Minibinder swaps against a Bacillota four helix bundle protein

A tyrosine near the target's C-terminal end offered both an aromatic face and a hydrogen-bonding hydroxyl, in a site that also held a loop phenylalanine and several lysines. The target was a four helix bundle protein from Bacillota, possibly one domain of it, and the binder was a 94-residue minibinder. Every structure and effect on binding here was computed rather than measured.

Target sequence: MNKNQSINIKDFRNLKVWQKAIELSDSIYEISNDFPKFEQYAIKSQIIRSCTSISANIAEGNSQFSLKRELNHINIAIGSVMETRNWLIIASRRKYITQEQFNEIDAKIEEIAKMLYGYRKKLLIYLENESEDE

Starting binder: MSKKEDIDEEFDDGYENYSLEENIEQYGYTKEDLKILFSLLKKLKKQLKNGGNLSKKEKKEIKKEIKDVKFHIDFNKFDLKYRKKKIKKLKKKQ

Predicted complex (target, then binder):
């Protein structure tokens, strides 16, 4: 509950979906430490890049005053969620993580996906109305 | 029946597992975002009113930003109404 924001700009840190994306990244960094060293520039780098892209695009989209530009970033975030799921599945099949670790992290992925899909649905409804008004 | 009215019955924004307190907190943040958007709108309108030295292109861009901000304000007002209904529903379950 930090109210000490002195700037007149929207604060993406208040967004629950952003907070959850950061928690996912923390979990991904933790499990990736156990990946074999030969994966350092392969699966490890790929899953870290995709999971950190989720929170980055949520933050960047939140800075947009144009709903169309925000939608673009939300779509990229959704793509990054699915890419992160892909790498997690590969890591699980390679036995780099336990089934329990997979299930726990995949639940976080699913939660974020639902939040992003819901937000995108709201955006699309309003963008369709804007198009009709022209 | 408009799409805005349909959203109440089937819309899942992913907050189904969040507490009453968490939903109230998110409602408050959307209200803060609205204050920021209204402040920006006021600033843009003042720039356009006081912009005797603005080029035609600059005036057109400011008018576009005003339209975008107004639309964003309307979107956030809608989100507040949706969240308020959800908070009311959660209070009945307590």
């Amino acid at each position: 509950m930090n109210k000490n924001q002195s700037i007149n700009i929207k604060d993406f840190r208040n967004l629950k979906v952003w907070q959850k994306a950061i928690e996912l990244s923390d979990s991904i960094y933790e499990i990736s430490n156990d990946f074999p060293k030969f994966e350092q520039y392969a699966i490890k780098s790929q899953i870290i890049r995709s999971c950190t892209s989720i929170s980055a695009n949520i933050a960047e989209g939140n800075s947009q005053f144009s709903l169309k530009r925000e939608l673009n970033h939300i779509n990229i975030a959704i793509g990054s969620v699915m890419e992160t799921r892909n790498w997690l599945i590969i890591a699980s099949r390679r036995k780099y993580i336990t089934q329990e670790q997979f299930n726990e992290i995949d639940a976080k992925i699913e939660e974020i996906a639902k939040m992003l899909y819901g937000y995108r649905k709201k955006l699309l409804i309003y963008l369709e109305n804007e198009s009709e008004d022209e | 029946m408009s799409k805005k009215e349909d959203i109440d019955e089937e819309f899942d924004d992913g907050y189904e597992n969040y507490s009453l307190e968490e939903n109230i907190e998110q409602y408050g943040y959307t209200k803060e975002d609205l204050k920021i958007l209204f402040s920006l709108l006021k600033k843009l309108k003042k720039q356009l009113k006081n912009g005797g030295n603005l080029s035609k292109k600059e005036k057109k861009e400011i008018k576009k930003e005003i339209k975008d901000v107004k639309f964003h304000i309307d979107f956030n007002k809608f989100d507040l109404k949706y969240r308020k209904k959800k908070i009311k529903k959660l209070k009945k379950k307590q």

Swaps always refer to the binder. Each candidate was made from the baseline, the best design up to that point, and compared with it.

1. E10I/L40E replaced binder Glu10, which grazed target Lys121 from helix 1, and Leu40, which lay against target Phe65 from helix 2. Predicted affinity was far lower. No reliable pose emerged, and neither swap could be singled out.

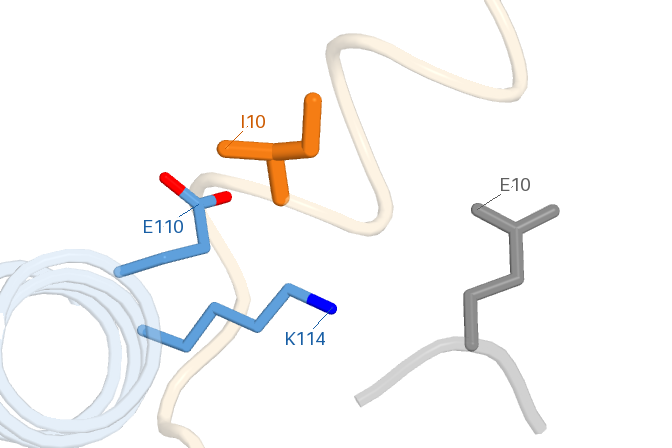
E10I overlaid on the earlier pose near target Glu110 and Lys114, with the old side chain gray, the new one orange and target residues blue. Only one of the repeated predictions is pictured each time, with dashes for its possible hydrogen bonds; some don't hold up in repeat predictions, and the text doesn't count them.

2. I36V/D74N/F75L changed Ile36, which covered target Asn8, Ile9 and Lys10, and two helix 3 residues: Asp74, against target Tyr126, and Phe75, nestled among target Leu67, Tyr119, Lys122, Leu123 and Tyr126. The modelled interface deteriorated sharply, leaving the binder's placement uncertain. Shrinking two hydrophobic side chains may have removed too much packing.

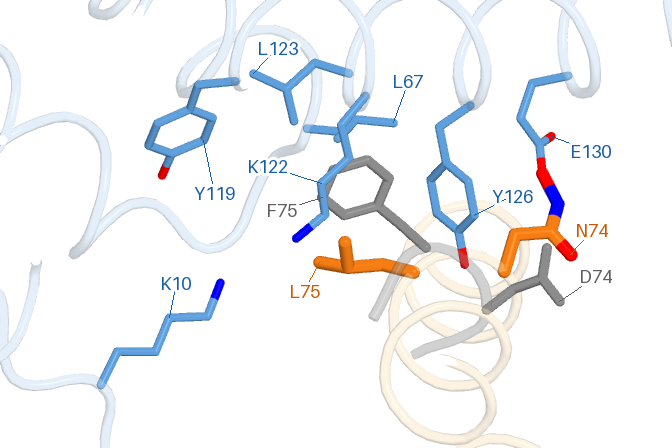
F75L and D74N with target Leu67, Tyr119, Lys122, Leu123 and Tyr126.

3. K3Y/E16M/E22I exchanged Lys3 and Glu16, neither in steady contact with the target, and Glu22, which brushed target Lys16. Predicted affinity fell steeply, and no dependable pose remained. The sparse original contacts did not explain this.

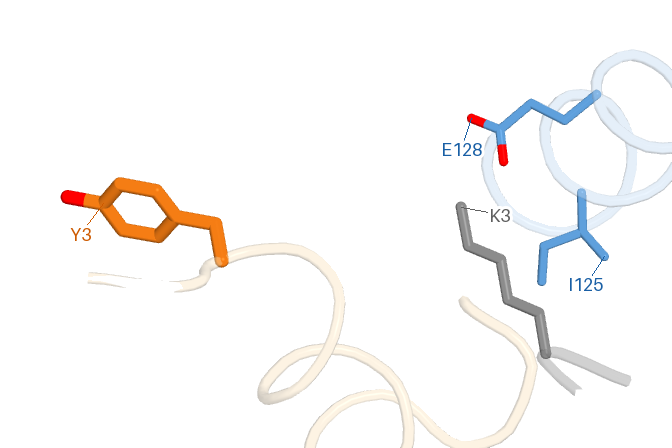
K3Y overlaid on the earlier pose near target Ile125 and Glu128.

4. E10I alone replaced the glutamate at the edge of target Lys121. Predicted affinity was lower and the pose unsettled. The loss was smaller than in candidate 1, suggesting that L40E had added harm there.

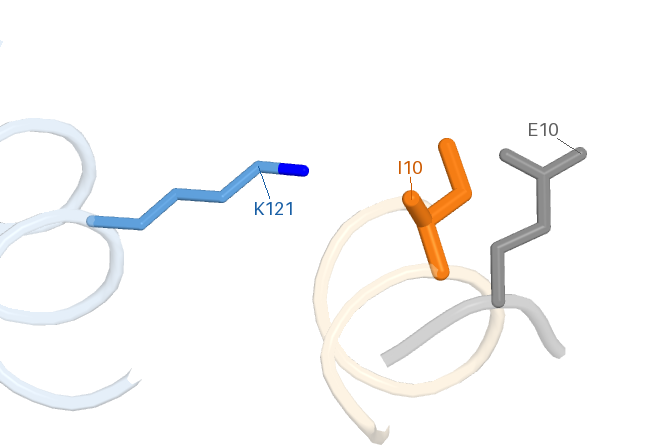
E10I beside target Lys121.

5. I7E/Y15V/L37M altered Ile7, which met target Ile125; the loop residue Tyr15, against target Lys16 and Met115; and Leu37, against target Phe65. The modelled interface deteriorated, with no trustworthy pose. Lost nonpolar surface at binder positions 7 and 15 was one possible cause.

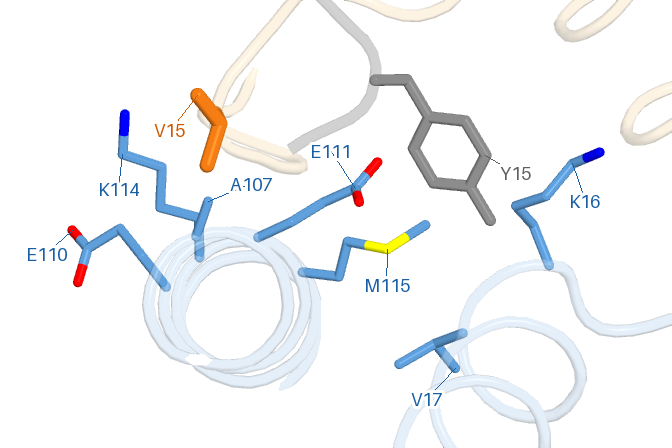
Y15V overlaid on the earlier pose near target Lys16, Lys114 and Met115.

6. E10I/F71L/F78H combined the swap near target Lys121 with changes to Phe71, which touched target Tyr126 and Glu130, and Phe78, also on Tyr126. Predicted affinity was far higher, and this became the baseline. In a shifted pose, Ile10 met target Lys122 and Ile125, Leu71 additionally reached target Leu67, and His78, Asp74 and the Phe75 backbone hydrogen-bonded to target Tyr126. Binder Asp68 escaped the like charge of target Glu130, although Asp79 lost its salt bridge to target Lys122. Polar partners for the tyrosine plausibly helped. Since E10I alone had hurt, the gain apparently needed one or both helix 3 swaps.

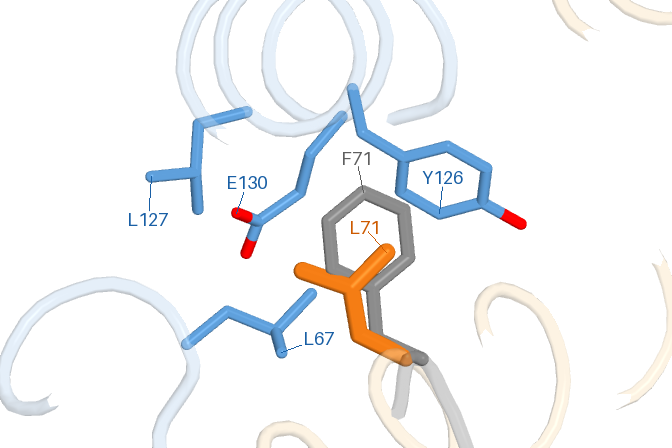
F71L with target Leu67, Tyr126, Leu127 and Glu130.

7. H72N replaced a helix 3 histidine that hydrogen-bonded to target Lys10 and the Phe65 backbone while resting on Phe65 and Leu67. The modelled interface improved, and the swap was kept. Asn72 preserved the backbone bond and the Leu67 contact, and binder Phe11 gained target Tyr126. The smaller amide may have fitted this loop more easily.

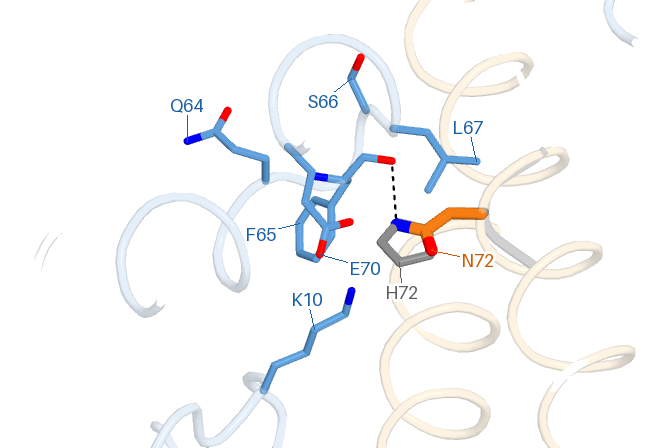
H72N with target Lys10, Phe65, Ser66 and Leu67.

8. I36G removed the helix 2 side chain lying across target Asn8, Ile9 and Lys10. Predicted affinity dropped. Gly36 only skimmed Ile9, and although binder Leu37 and Leu40 now reached that residue, Leu37 left target Phe65. Lost packing and glycine's poor helix propensity were likely reasons.

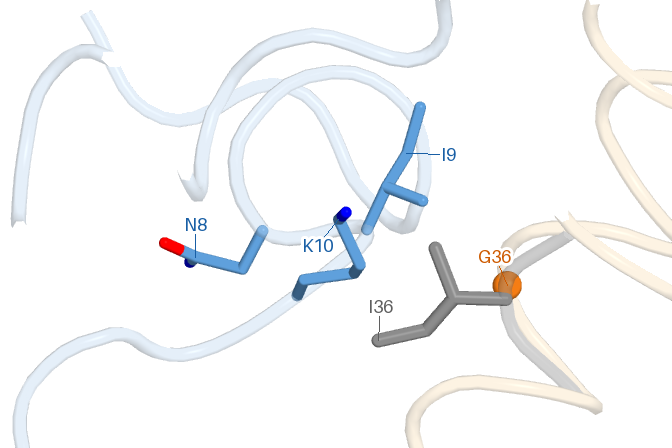
I36G with target Asn8, Ile9 and Lys10.

9. E32Q neutralized a helix 2 glutamate in marginal contact with target Asn14. The result was lower predicted affinity. Gln32 touched Asn14 just as lightly, so local contacts gave no explanation, though binder Lys64 now sat near the like charge of target Arg69.

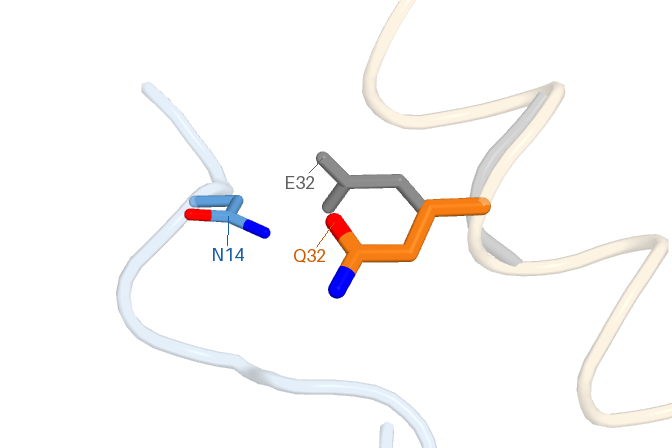
E32Q beside target Asn14.

10. E5I/D74K changed Glu5, which had no lasting target contact, and Asp74, which leaned on target Tyr126. The modelled interface deteriorated badly. Ile5 reached target Ile125 and Lys74 stayed on Tyr126, but binder Phe11 lost that tyrosine and Glu25 lost its salt bridge to target Lys16. Reversing a charge beside a lysine-rich target helix may have been costly.

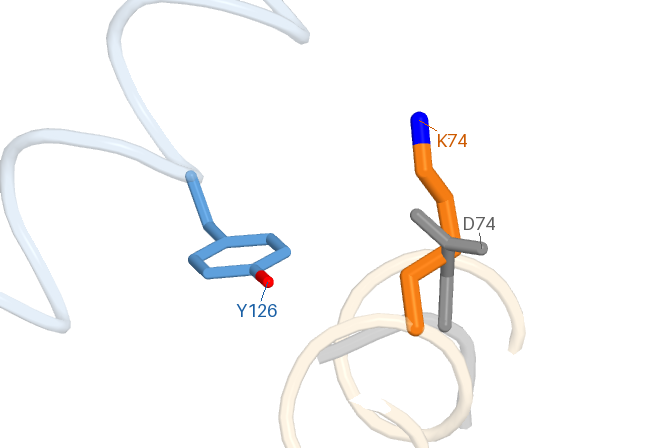
D74K beside target Tyr126.

11. I36T/D68E/F75W replaced Ile36 on the target's N-terminal loop, Asp68 on target Ser66, and Phe75 in the pocket between target Leu67 and Tyr126. Predicted affinity was much lower, and the binder could not be placed reliably. Tryptophan may have been too bulky, or threonine too polar.

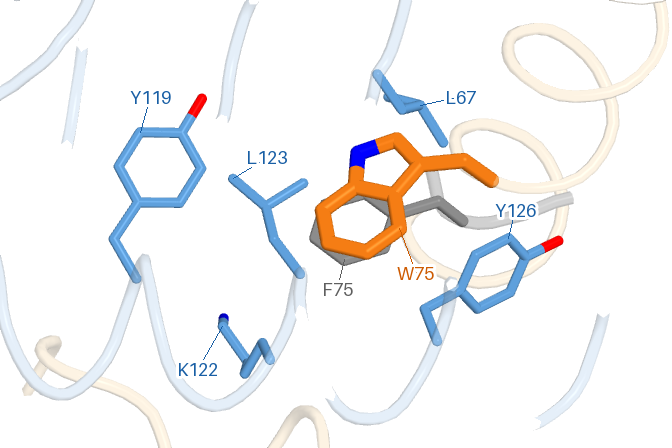
F75W with target Leu67, Tyr119, Lys122, Leu123 and Tyr126.

12. L71D/F75L changed Leu71, against target Leu67 and Glu130, and the pocket-filling Phe75. A large fall in predicted affinity followed. Asp71 put a negative charge near target Glu130, while Leu75 reached only target Lys122 and Tyr126. Repulsion and an underfilled pocket could both have contributed.

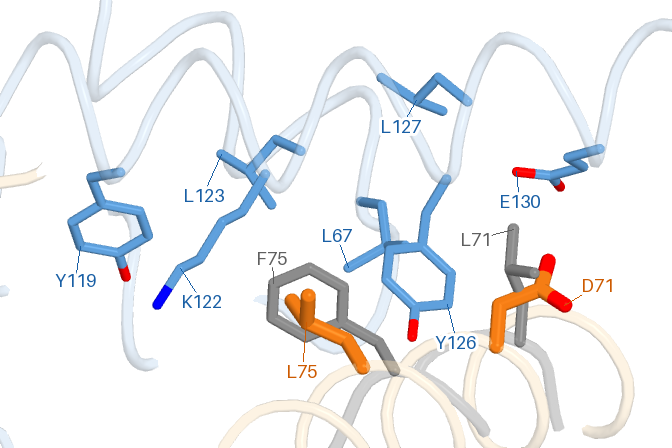
F75L and L71D with target Leu67, Tyr119, Tyr126 and Glu130.

13. E25V replaced the helix 2 glutamate that formed a salt bridge with target Lys16. The modelled interface deteriorated. Val25 made no steady contact, and binder Glu22 also stopped resting on Lys16, suggesting that the charge pair had helped seat this region.

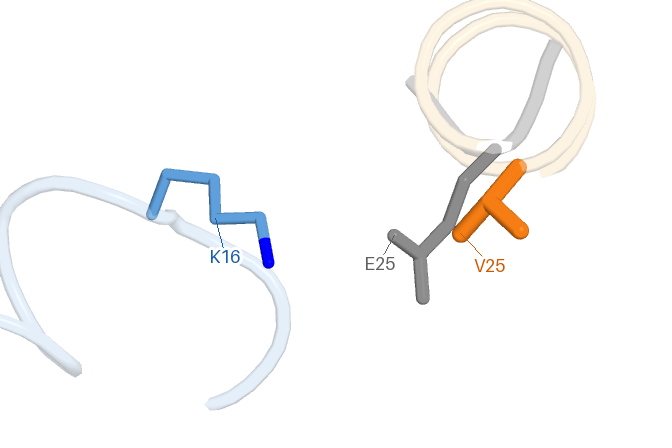
E25V beside target Lys16.

14. L40E/E65D altered Leu40, on target Phe65, and Glu65, a helix 3 residue without a regular target partner. Predicted affinity rose, and both swaps entered the baseline. Glu40 still lay against target Phe65, now joined by binder Val69, and both Glu40 and Ser39 hydrogen-bonded to target Asn8. Glutamate can pack with its stem while bonding through its tip. The contrast with candidate 1 suggested that any benefit depended on the shifted pose or the other swaps.

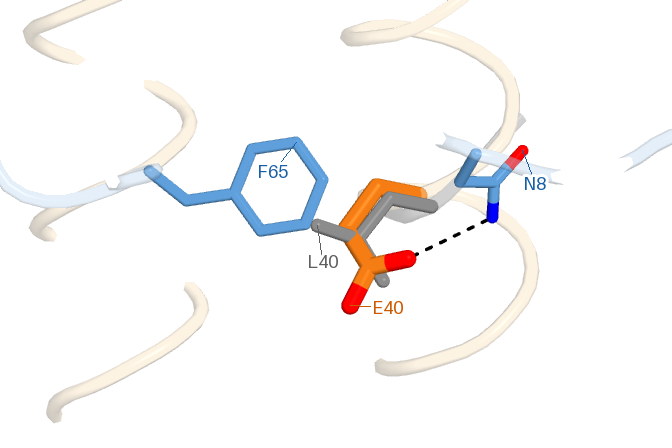
L40E with target Asn8 and Phe65.

15. F11I/Y29F/E40M replaced Phe11, on target Lys122 and Tyr126; Tyr29, on target Asn14; and Glu40, on target Asn8 and Phe65. Predicted affinity declined. Phe29 kept its contact, but Ile11 disengaged, Met40 lacked the bond to Asn8, and binder His78 lost its bond to Tyr126. The losses pointed toward positions 11 and 40 without separating them.

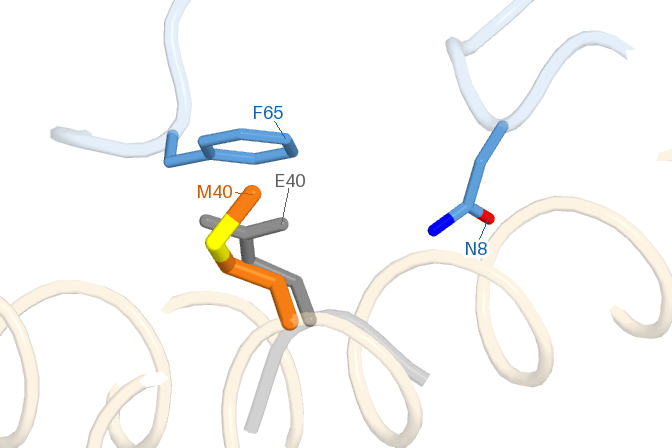
E40M with target Asn8 and Phe65.

16. D13R/I36M/D68I changed the loop residue Asp13, which touched target Gly118 and salt-bridged Lys122, along with Ile36 on the target's N-terminal loop and Asp68 on target Ser66. The modelled interface deteriorated severely, with no credible pose. Arginine facing a lysine may have turned attraction into repulsion, though its effect was not isolated.

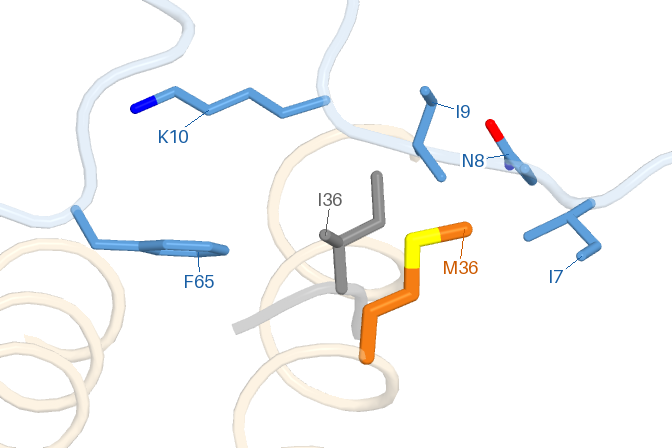
I36M with target Asn8, Ile9, Lys10 and Phe65.

17. E5I alone replaced a helix 1 glutamate with no consistent target contact. Predicted affinity was essentially unchanged, and the baseline stayed. Ile5 touched target Asn129, while binder Gln26 lost its bond to the backbone of target Asn14. This made D74K the likelier culprit in candidate 10, although the baselines differed.

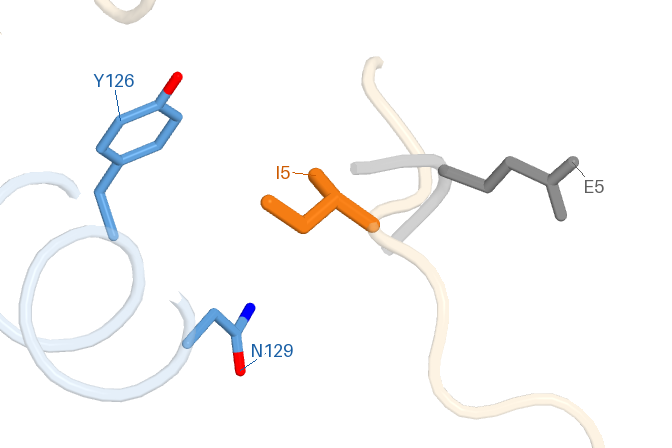
E5I near target Tyr126 and Asn129, with the old binder overlaid on the new pose.

18. Y15H/Y18Q/Y29Q exchanged Tyr15, on target Lys114; Tyr18, on target Lys16 and Met115; and Tyr29, on target Asn14. Predicted affinity was lower. His15 hydrogen-bonded to target Lys122, and Gln29 to target Asn14 and the Asp11 backbone, but Gln18 hardly reached its partners. The new bonds apparently did not repay the lost aromatic packing.

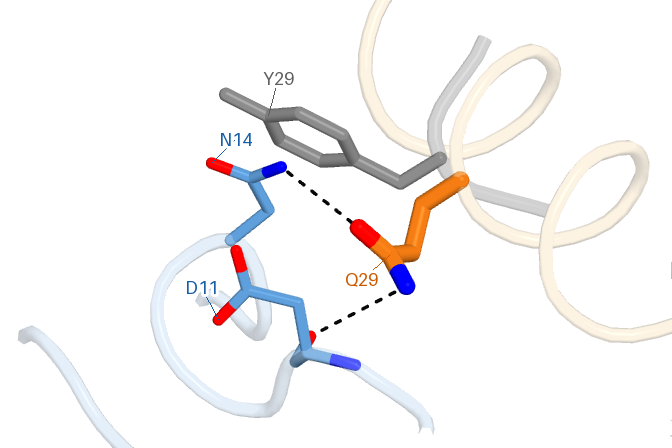
Y29Q with target Asp11 and Asn14.

The best design overall was candidate 14, carrying E10I/L40E/E65D/F71L/H72N/F78H. Its interface was confidently modelled, and its predicted affinity was far higher than the starting binder's.

Final binder: MSKKEDIDEIFDDGYENYSLEENIEQYGYTKEDLKILFSELKKLKKQLKNGGNLSKKEKKEIKKDIKDVKLNIDFNKHDLKYRKKKIKKLKKKQ

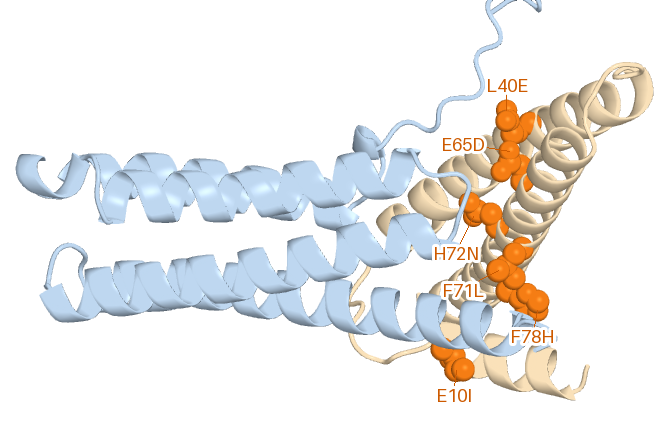
The final complex, with the target pale blue, the binder pale orange and side chains that differ from the start as orange spheres.

The predictions favored a binder that surrounded target Tyr126 with both nonpolar and polar partners. On binder helix 3, that meant phenylalanine at 75 to fill the pocket, leucine at 71, aspartate at 74 and a hydrogen-bonding histidine at 78, with Ile10 and Phe11 closing in from helix 1. Against the target's loops they favored a compact amide at binder position 72, isoleucine at 36 and, in the final setting, glutamate at 40. Target Lys122 and Lys16 were matched by acidic side chains at binder positions 13, 22 and 25, while tyrosines at 15, 18 and 29 supplied broad packing surfaces.

Designs fared worse in the predictions when they resized binder Phe75, replaced Ile36, gave up the rings at 11, 15, 18 or 29, removed acids near target lysines, or placed a negative charge at 71 or a positive one at 74. Many of these preferences came from combined swaps, so the most direct support was for binder Asn72, Ile36, Glu25 and, for unclear reasons, Glu32.